Our target is an invasion-associated locus B family protein from Hyphomicrobiales, possibly a single domain of it, and our starting design is a three-helix minibinder of 71 residues.

Target: MSHIDRYIIAFFVFLFVMSTAYADNHDNKPSWDKICETKDVNTICQISFGQNMDYGDQTVWYSRVGVVELNGEQKKLFIHAPLGVKIQSGVLYQIDDNQTNSMPYNACYNVQGCQGLLEIDDTVIQQLKDGNVIKMRFISVNGKAIDASVSLMGFTKAYNK

Starting design: SNAEEMLKAYFKMVQEIAREMIAIFEKAGDPSLDLAIERLKELLEAAENGDAEQTDRSSQKVRLRLMLVMQ

Co-folded model of the target and the binder:
Amino acid sequence: MSHIDRYIIAFFVFLFVMSTAYADNHDNKPSWDKICETKDVNTICQISFGQNMDYGDQTVWYSRVGVVELNGEQKKLFIHAPLGVKIQSGVLYQIDDNQTNSMPYNACYNVQGCQGLLEIDDTVIQQLKDGNVIKMRFISVNGKAIDASVSLMGFTKAYNK
Amino acid sequence: SNAEEMLKAYFKMVQEIAREMIAIFEKAGDPSLDLAIERLKELLEAAENGDAEQTDRSSQKVRLRLMLVMQ
Repeated sequence: MSHIDRYIIAFFVFLFVMSTAYADNHDNKPSWDKICETKDVNTICQISFGQNMDYGDQTVWYSRVGVVELNGEQKKLFIHAPLGVKIQSGVLYQIDDNQTNSMPYNACYNVQGCQGLLEIDDTVIQQLKDGNVIKMRFISVNGKAIDASVSLMGFTKAYNK
Repeated sequence: SNAEEMLKAYFKMVQEIAREMIAIFEKAGDPSLDLAIERLKELLEAAENGDAEQTDRSSQKVRLRLMLVMQ
């Protein structure tokens, strides 16, 4: 694997899929879902919830929040932010009434937006399993807070598939 | 409508990206990319069909596949 191919592959790893659910005639309801891919002895699984989000003035973006695990061990929480966020602010998240945490942006792509990424441990996984909602806050380039939330109903079932 | 035009633009964008990636990976001739090419062809087909749910799911599988290749 060449270093040039690595850079191209990294670009597409964060391929942002802008869902079409803002055209209200889609009958797919969002739910927590688990997908896995395997290469040789390594398995990577993603447990995530994707949905269209409204950030306050009728603008919609496709958001995704979830957990990525390598071989069930290296766990990371990720959040796809809307376009136009202030990168220095990162993403704040809070699971129910637990401590609010900060997540730095890992990558930003002009078309796909920014992704927050944070290494987590089993304590956070347990909070997601026991919790009802994960709340997220983004700061726009204009300094405005954008708040979003995702129900954790179905997270445990998806996680244990 | 504006939503309909955005949907069409979205599927067109996904198709263009998938075709470009397939061409790059096939030219590289690296067997470790064979499954990534397969996932990209699935993504391309979903986008060509205008299937939003399958396009979303296939794009996530491509992402995971590429993360494994980078491993």

The binder's third helix lies across the target's strands. Its Leu64 and Leu68 rest on a surface that includes target Ile44, while its Asp56, Arg57 and Arg65 form salt bridges with target Arg64, Asp33 and Glu37. The first helix meets the target's greasy N-terminal stretch.

All structures and effects here are computed, and none has been confirmed by experiment. We compare each mutant with the parent sequence, meaning the best design so far.

## Mutant 1

According to the prediction, Met21 to Lys with Leu43 to Glu makes the binder worse at holding the target. Met21 lies against target Phe12, and Leu43 grazes target Leu15. With charges at both positions, those contacts vanish and the binder shifts, leaving Lys21 just brushing target Asn110.

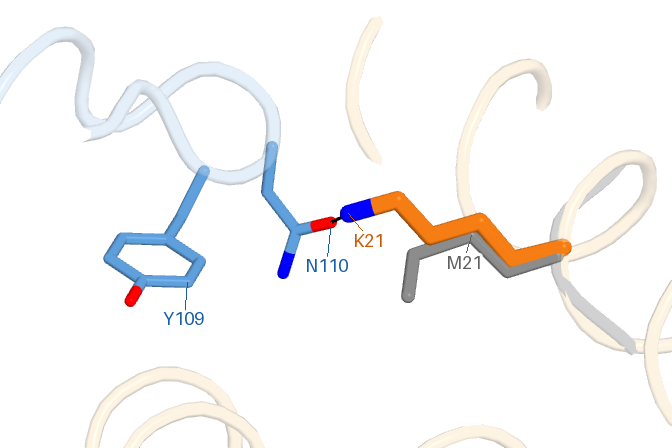
Met21 to Lys near target Tyr109 and Asn110, with the old binder overlaid on the new pose (old side chain gray, new orange, target residues blue). In every panel, a dashed line is a polar contact in that particular model; the text goes by what most predictions agree on, which may be fewer bonds.

## Mutant 2

Should we change Arg57 to Glu and Ser59 to Thr, predicted recognition deteriorates sharply. No reliable placement emerges. Arg57 normally pairs with target Asp33, so charge reversal is a plausible culprit, though we can't separate it from the threonine.

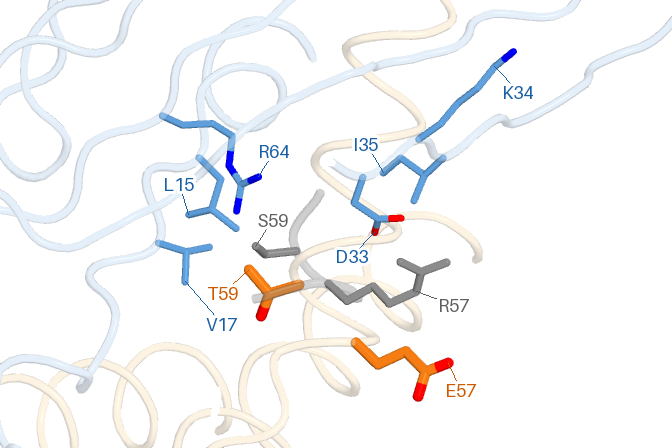
Arg57 to Glu and Ser59 to Thr, overlaid on the earlier pose near target Leu15, Asp33 and Ile35.

## Mutant 3

For Gln60 to Phe, we'd expect binding far weaker than the parent's. Gln60 hydrogen-bonds to target Gln46 and leans on target Arg64. A bulky ring cannot make that bond, which may be why the binder finds no convincing position.

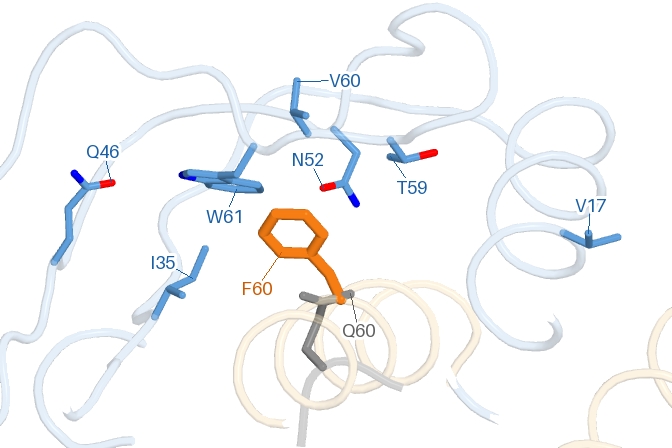
Gln60 to Phe near target Ile35, Gln46 and Trp61.

## Mutant 4

For modelled binding, Ala3 to Phe is detrimental. The small alanine fits against target Tyr22, whereas phenylalanine only skims target Ala23 and Asp24, and the binder moves. There seems to be too little room for a ring.

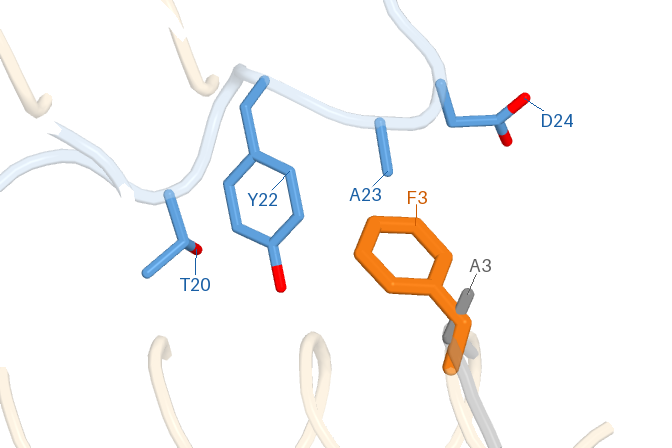
Ala3 to Phe beside target Tyr22, Ala23 and Asp24.

## Mutant 5

Introduced into the parent sequence, Met21 to Gln produces a predicted loss in binding. Contact with target Phe12 gives way to a glancing touch on Phe11, and the shifted binder sheds some third-helix packing. As with lysine, a polar tip appears to suit this oily patch poorly.

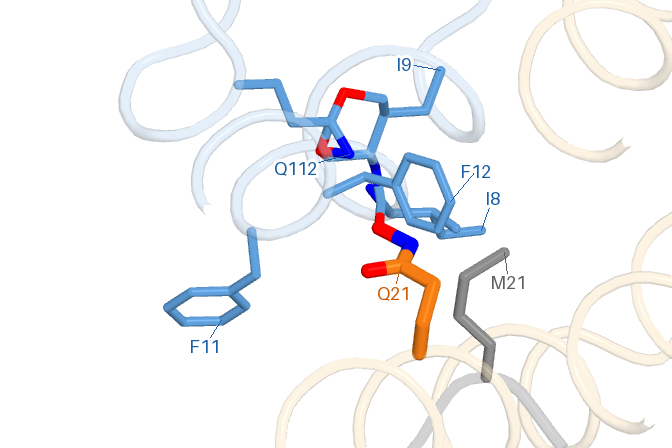
Met21 to Gln near target Phe11 and Phe12.

## Mutant 6

Within the binder, Asp30 to Val decreases computed affinity. Neither version of this loop residue keeps hold of the target, and binder Gln60 actually gains contact with target Ile35. The contacts don't explain the result.

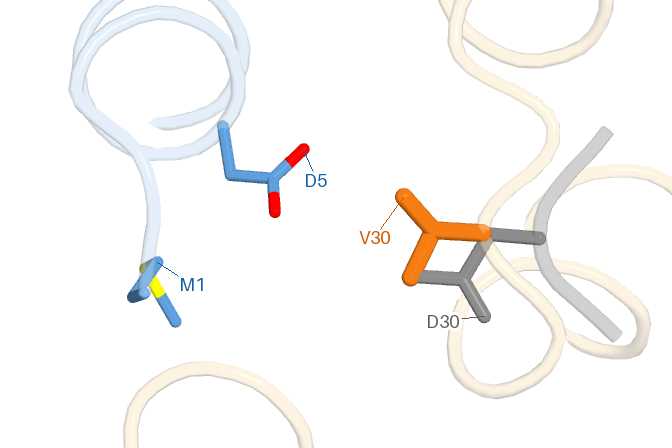
Asp30 to Val, shown with target Met1 and Asp5.

## Mutant 7

The prediction says Arg39 to Val with Met70 to Phe makes the binder much worse at holding the target. The complex becomes uncertain. Valine cannot replace arginine's salt bridge to target Glu37, and a rigid ring may fit target Ile9 and Ala10 less well than methionine. Either could be responsible.

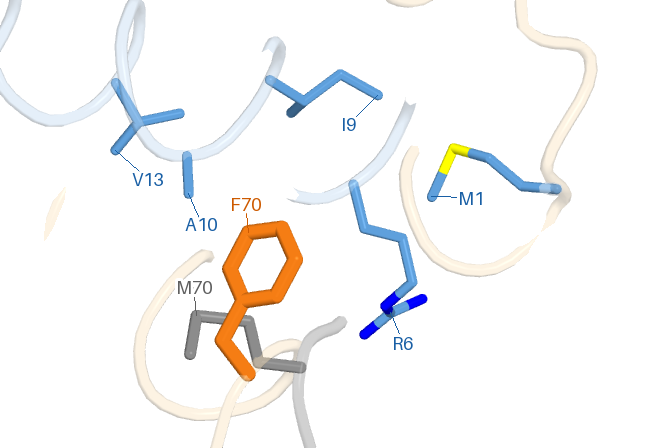
Met70 to Phe near target Ile9, Ala10 and Val13.

## Mutant 8

If we change Leu64 to Phe and Leu66 to Lys, recognition is expected to fall steeply. Leu64 nestles among target Ile35, Glu37, Ile44 and Gln46, while Leu66 meets target Ile9, Phe12 and Val13. With extra bulk at one site and charge at the other, no dependable pose remains.

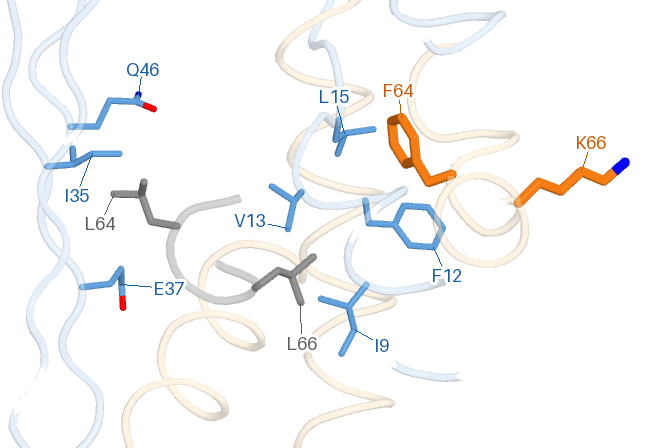
Leu64 to Phe and Leu66 to Lys, overlaid on the earlier pose near target Phe12, Ile35 and Gln46.

## Mutant 9

With Tyr10 to His and Leu64 to Asn, we'd expect much weaker binding than the parent's. The binder's position is unresolved. Histidine offers target Met18 and Thr20 a smaller ring, and asparagine brings polarity to the target's Ile35 and Ile44, so both may cost packing.

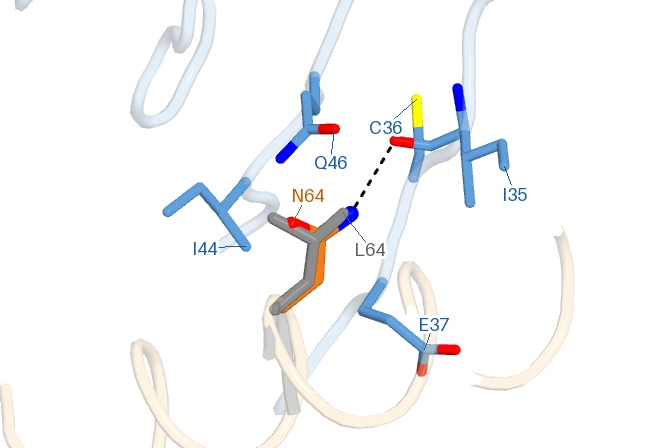
Leu64 to Asn among target Ile35, Glu37, Ile44 and Gln46.

## Mutant 10

Glu53 to Asp is detrimental to predicted binding. The shorter acid loses a faint touch on target Asn28, and nearby binder Asp56 loses its hydrogen bond to target Tyr62. Aspartate is less comfortable in helices, so it may unsettle this turn.

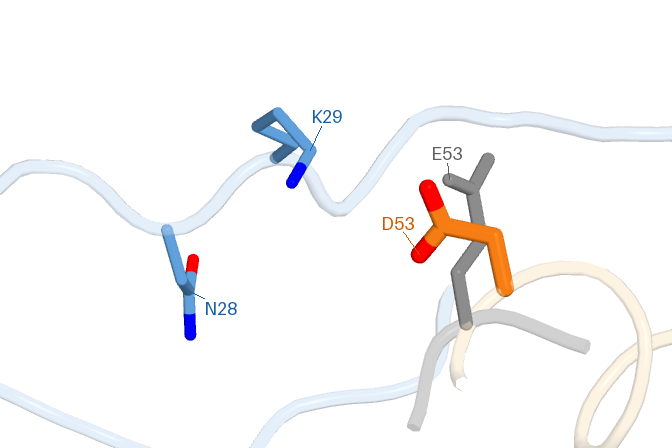
Glu53 to Asp near target Asn28 and Lys29.

## Mutant 11

Together, Met6 to Arg and Leu66 to Met produce a predicted gain in binding. Position 6 lets go of target Tyr22, and position 66 trades its old partners for target Phe11. The binder resettles, bringing its Ala52 onto target Tyr22 and its Ser59 onto target Met18. Methionine's flexibility may help, but neither mutation is tested alone. Both enter the parent sequence.

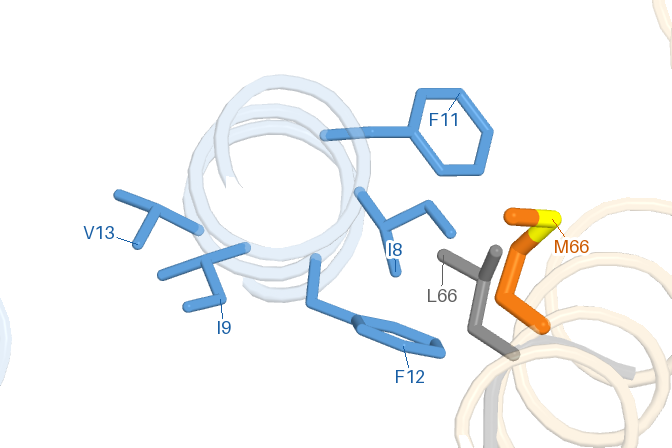
Leu66 to Met near target Ile9, Phe11, Phe12 and Val13.

## Mutant 12

Changing Ser32 to Asp and Gln71 to Leu increases computed affinity. Ser32 has no lasting partner, but aspartate reaches target Lys39, whose charge complements it. At the binder's tip, leucine turns a light touch on target Asn42 into proper packing. The credit stays with the pair, and both carry forward.

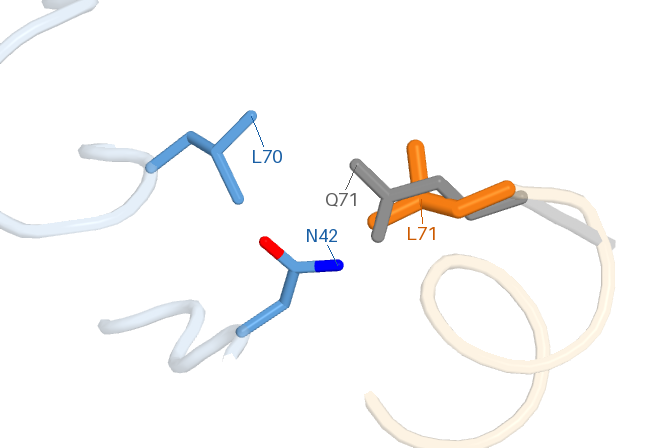
Gln71 to Leu beside target Asn42 and Leu70.

## Mutant 13

By the prediction, Leu7 to Tyr leaves the binder about as good at holding the target as before. Leucine has no consistent contact, while tyrosine lies against target Tyr22 and hydrogen-bonds to its backbone. Added contacts evidently need not pay, and the parent keeps leucine.

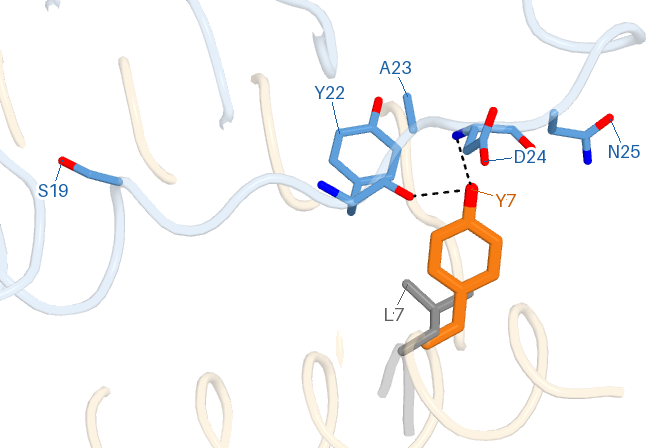
Leu7 to Tyr near target Tyr22, Ala23 and Asp24.

## Mutant 14

Should Arg65 become Tyr, predicted recognition deteriorates. Arginine forms a salt bridge with target Glu37 and hydrogen-bonds to the backbone of target Thr38. Tyrosine gives up both and rests on target Lys39, apparently a poor exchange for polar links to this strand.

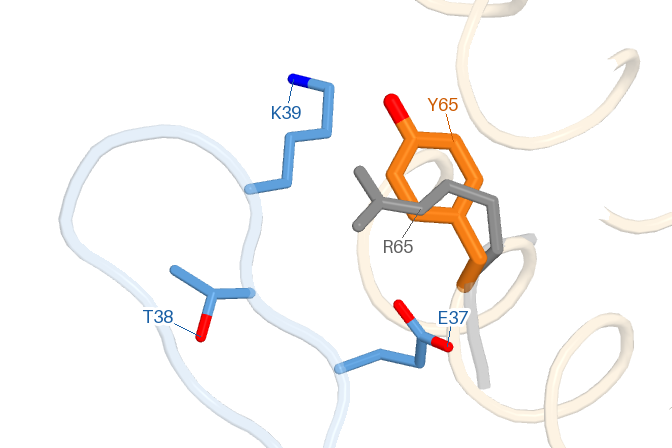
Arg65 to Tyr beside target Glu37, Thr38 and Lys39.

## Mutant 15

For Tyr10 to Ser, we'd expect binding far below the parent's. The ring now covers target Val17 and Met18, and with serine the binder has no trustworthy placement. This single mutation suggests that a large surface matters here, in keeping with the earlier histidine mutant.

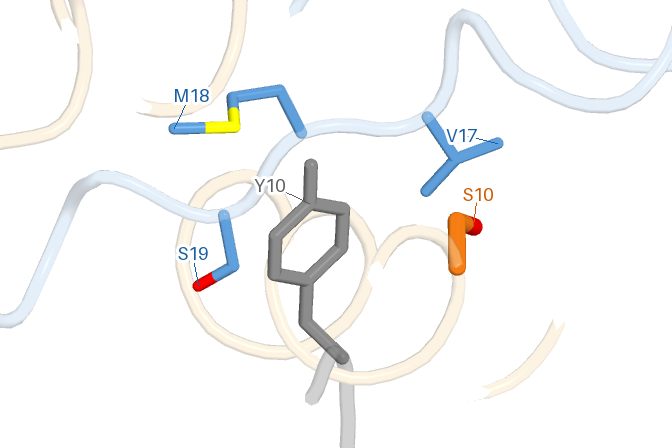
Tyr10 to Ser, overlaid on the earlier pose near target Val17, Met18 and Ser19.

## Mutant 16

For modelled binding, Glu20 to Arg with Arg39 to Asp is strongly detrimental. Position 20 stays clear of the target either way. At 39, the salt bridge to target Glu37 becomes a meeting of two negative charges, and the binder shifts. Repulsion is the likelier explanation, though it isn't isolated.

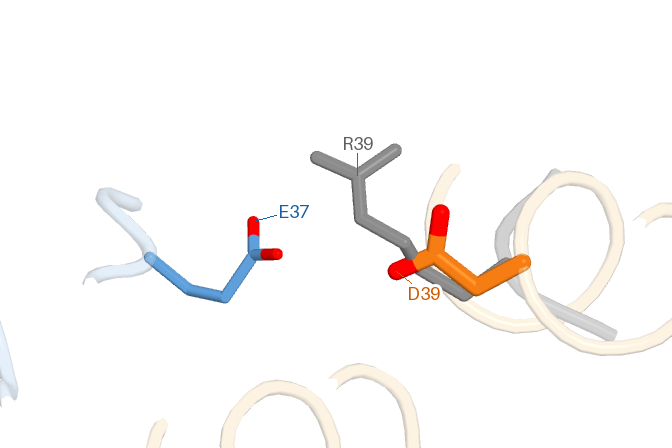
Arg39 to Asp next to target Glu37.

## Mutant 17

Introducing Leu7 to Val and Gln60 to Glu produces a large predicted loss, with no credible pose. The parent's Leu7 has no firm contact, so suspicion falls on position 60. Glutamate keeps glutamine's shape but adds charge beside target Ile35 and cannot donate a hydrogen bond to target Gln46.

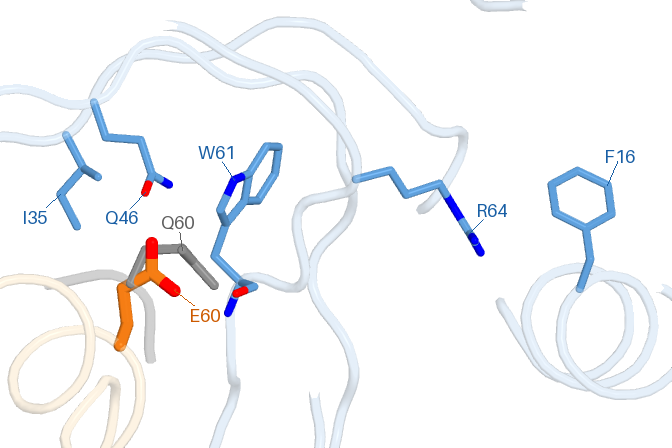
Gln60 to Glu near target Ile35, Gln46 and Arg64.

## Mutant 18

Glu4 to Lys with Arg6 to Tyr decreases computed affinity. Neither position engages the target steadily, before or after. Elsewhere, binder Asp56 loses its bond to target Tyr62 while binder Arg63 gains one to target Gln46, so the contacts offer no clear explanation.

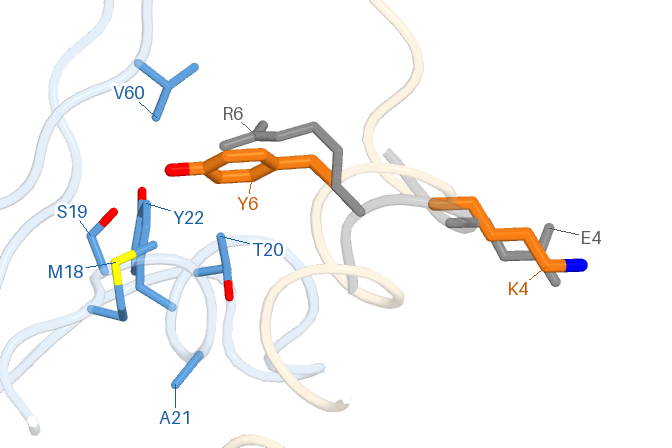
Glu4 to Lys and Arg6 to Tyr, shown with target Met18, Thr20 and Tyr22.

## Mutant 19

According to the prediction, Arg65 to Gln makes the binder better at holding the target. Glutamine replaces the salt bridge to target Glu37 with a hydrogen bond and keeps the bond to the Thr38 backbone. Binder Asp32 now forms a salt bridge with target Lys39, despite also nearing target Asp40, and binder Leu35 joins it against that lysine. Set beside tyrosine, this suggests the polar links matter more than the charge. The mutation is kept.

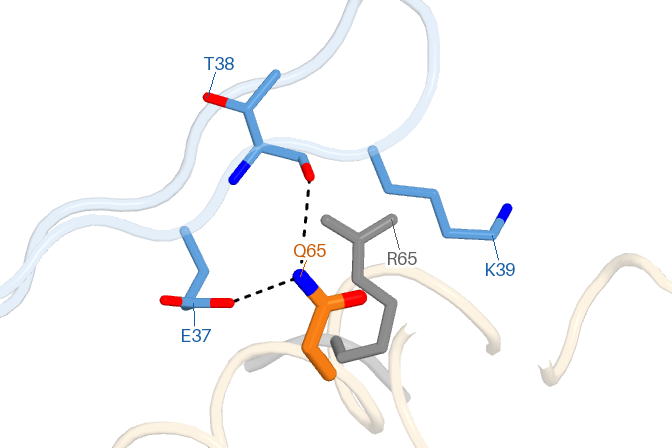
Arg65 to Gln beside target Glu37, Thr38 and Lys39.

## The resulting design

Mutant 19 is the best overall, combining Met6 to Arg, Ser32 to Asp, Arg65 to Gln, Leu66 to Met and Gln71 to Leu. It is predicted to bind far better than the starting design, and its interface is modelled with confidence.

Final design: SNAEERLKAYFKMVQEIAREMIAIFEKAGDPDLDLAIERLKELLEAAENGDAEQTDRSSQKVRLQMMLVML

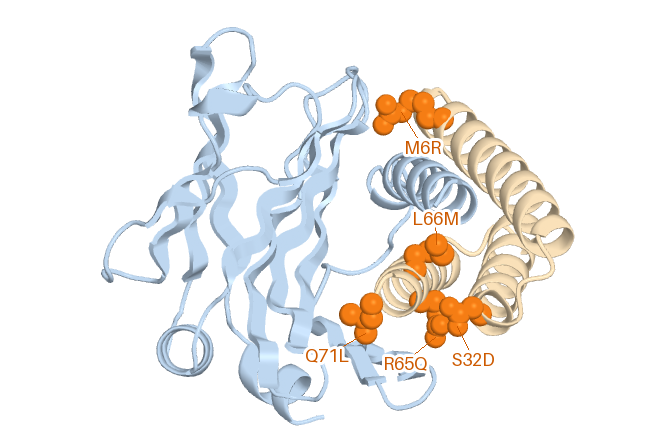
The final complex, with the target pale blue, the binder pale orange and side chains that differ from the start as orange spheres.

## What the target wants

The predictions favor a third helix lying across the target's strands, with leucines at binder positions 64 and 68 covering target Ile35 and Ile44. They favor glutamine at 60 for target Gln46, and at 65 for target Glu37 and the Thr38 backbone. Around these sit complementary charges, with binder Arg39, Arg57, Asp56 and Asp32 facing target Glu37, Asp33, Arg64 and Lys39, although no mutant tests any of these four alone.

Toward the target's N-terminal stretch, they favor a large aromatic at binder position 10 and, in the starting pose, a small residue at 3 and a hydrophobic one at 21. Arg6 with Met66, and Asp32 with Leu71, are supported only as pairs.

What they suggest avoiding is acid facing the target's acids, polar groups on its oily patches, and rings in place of the hydrogen-bonding side chains at 60 and 65.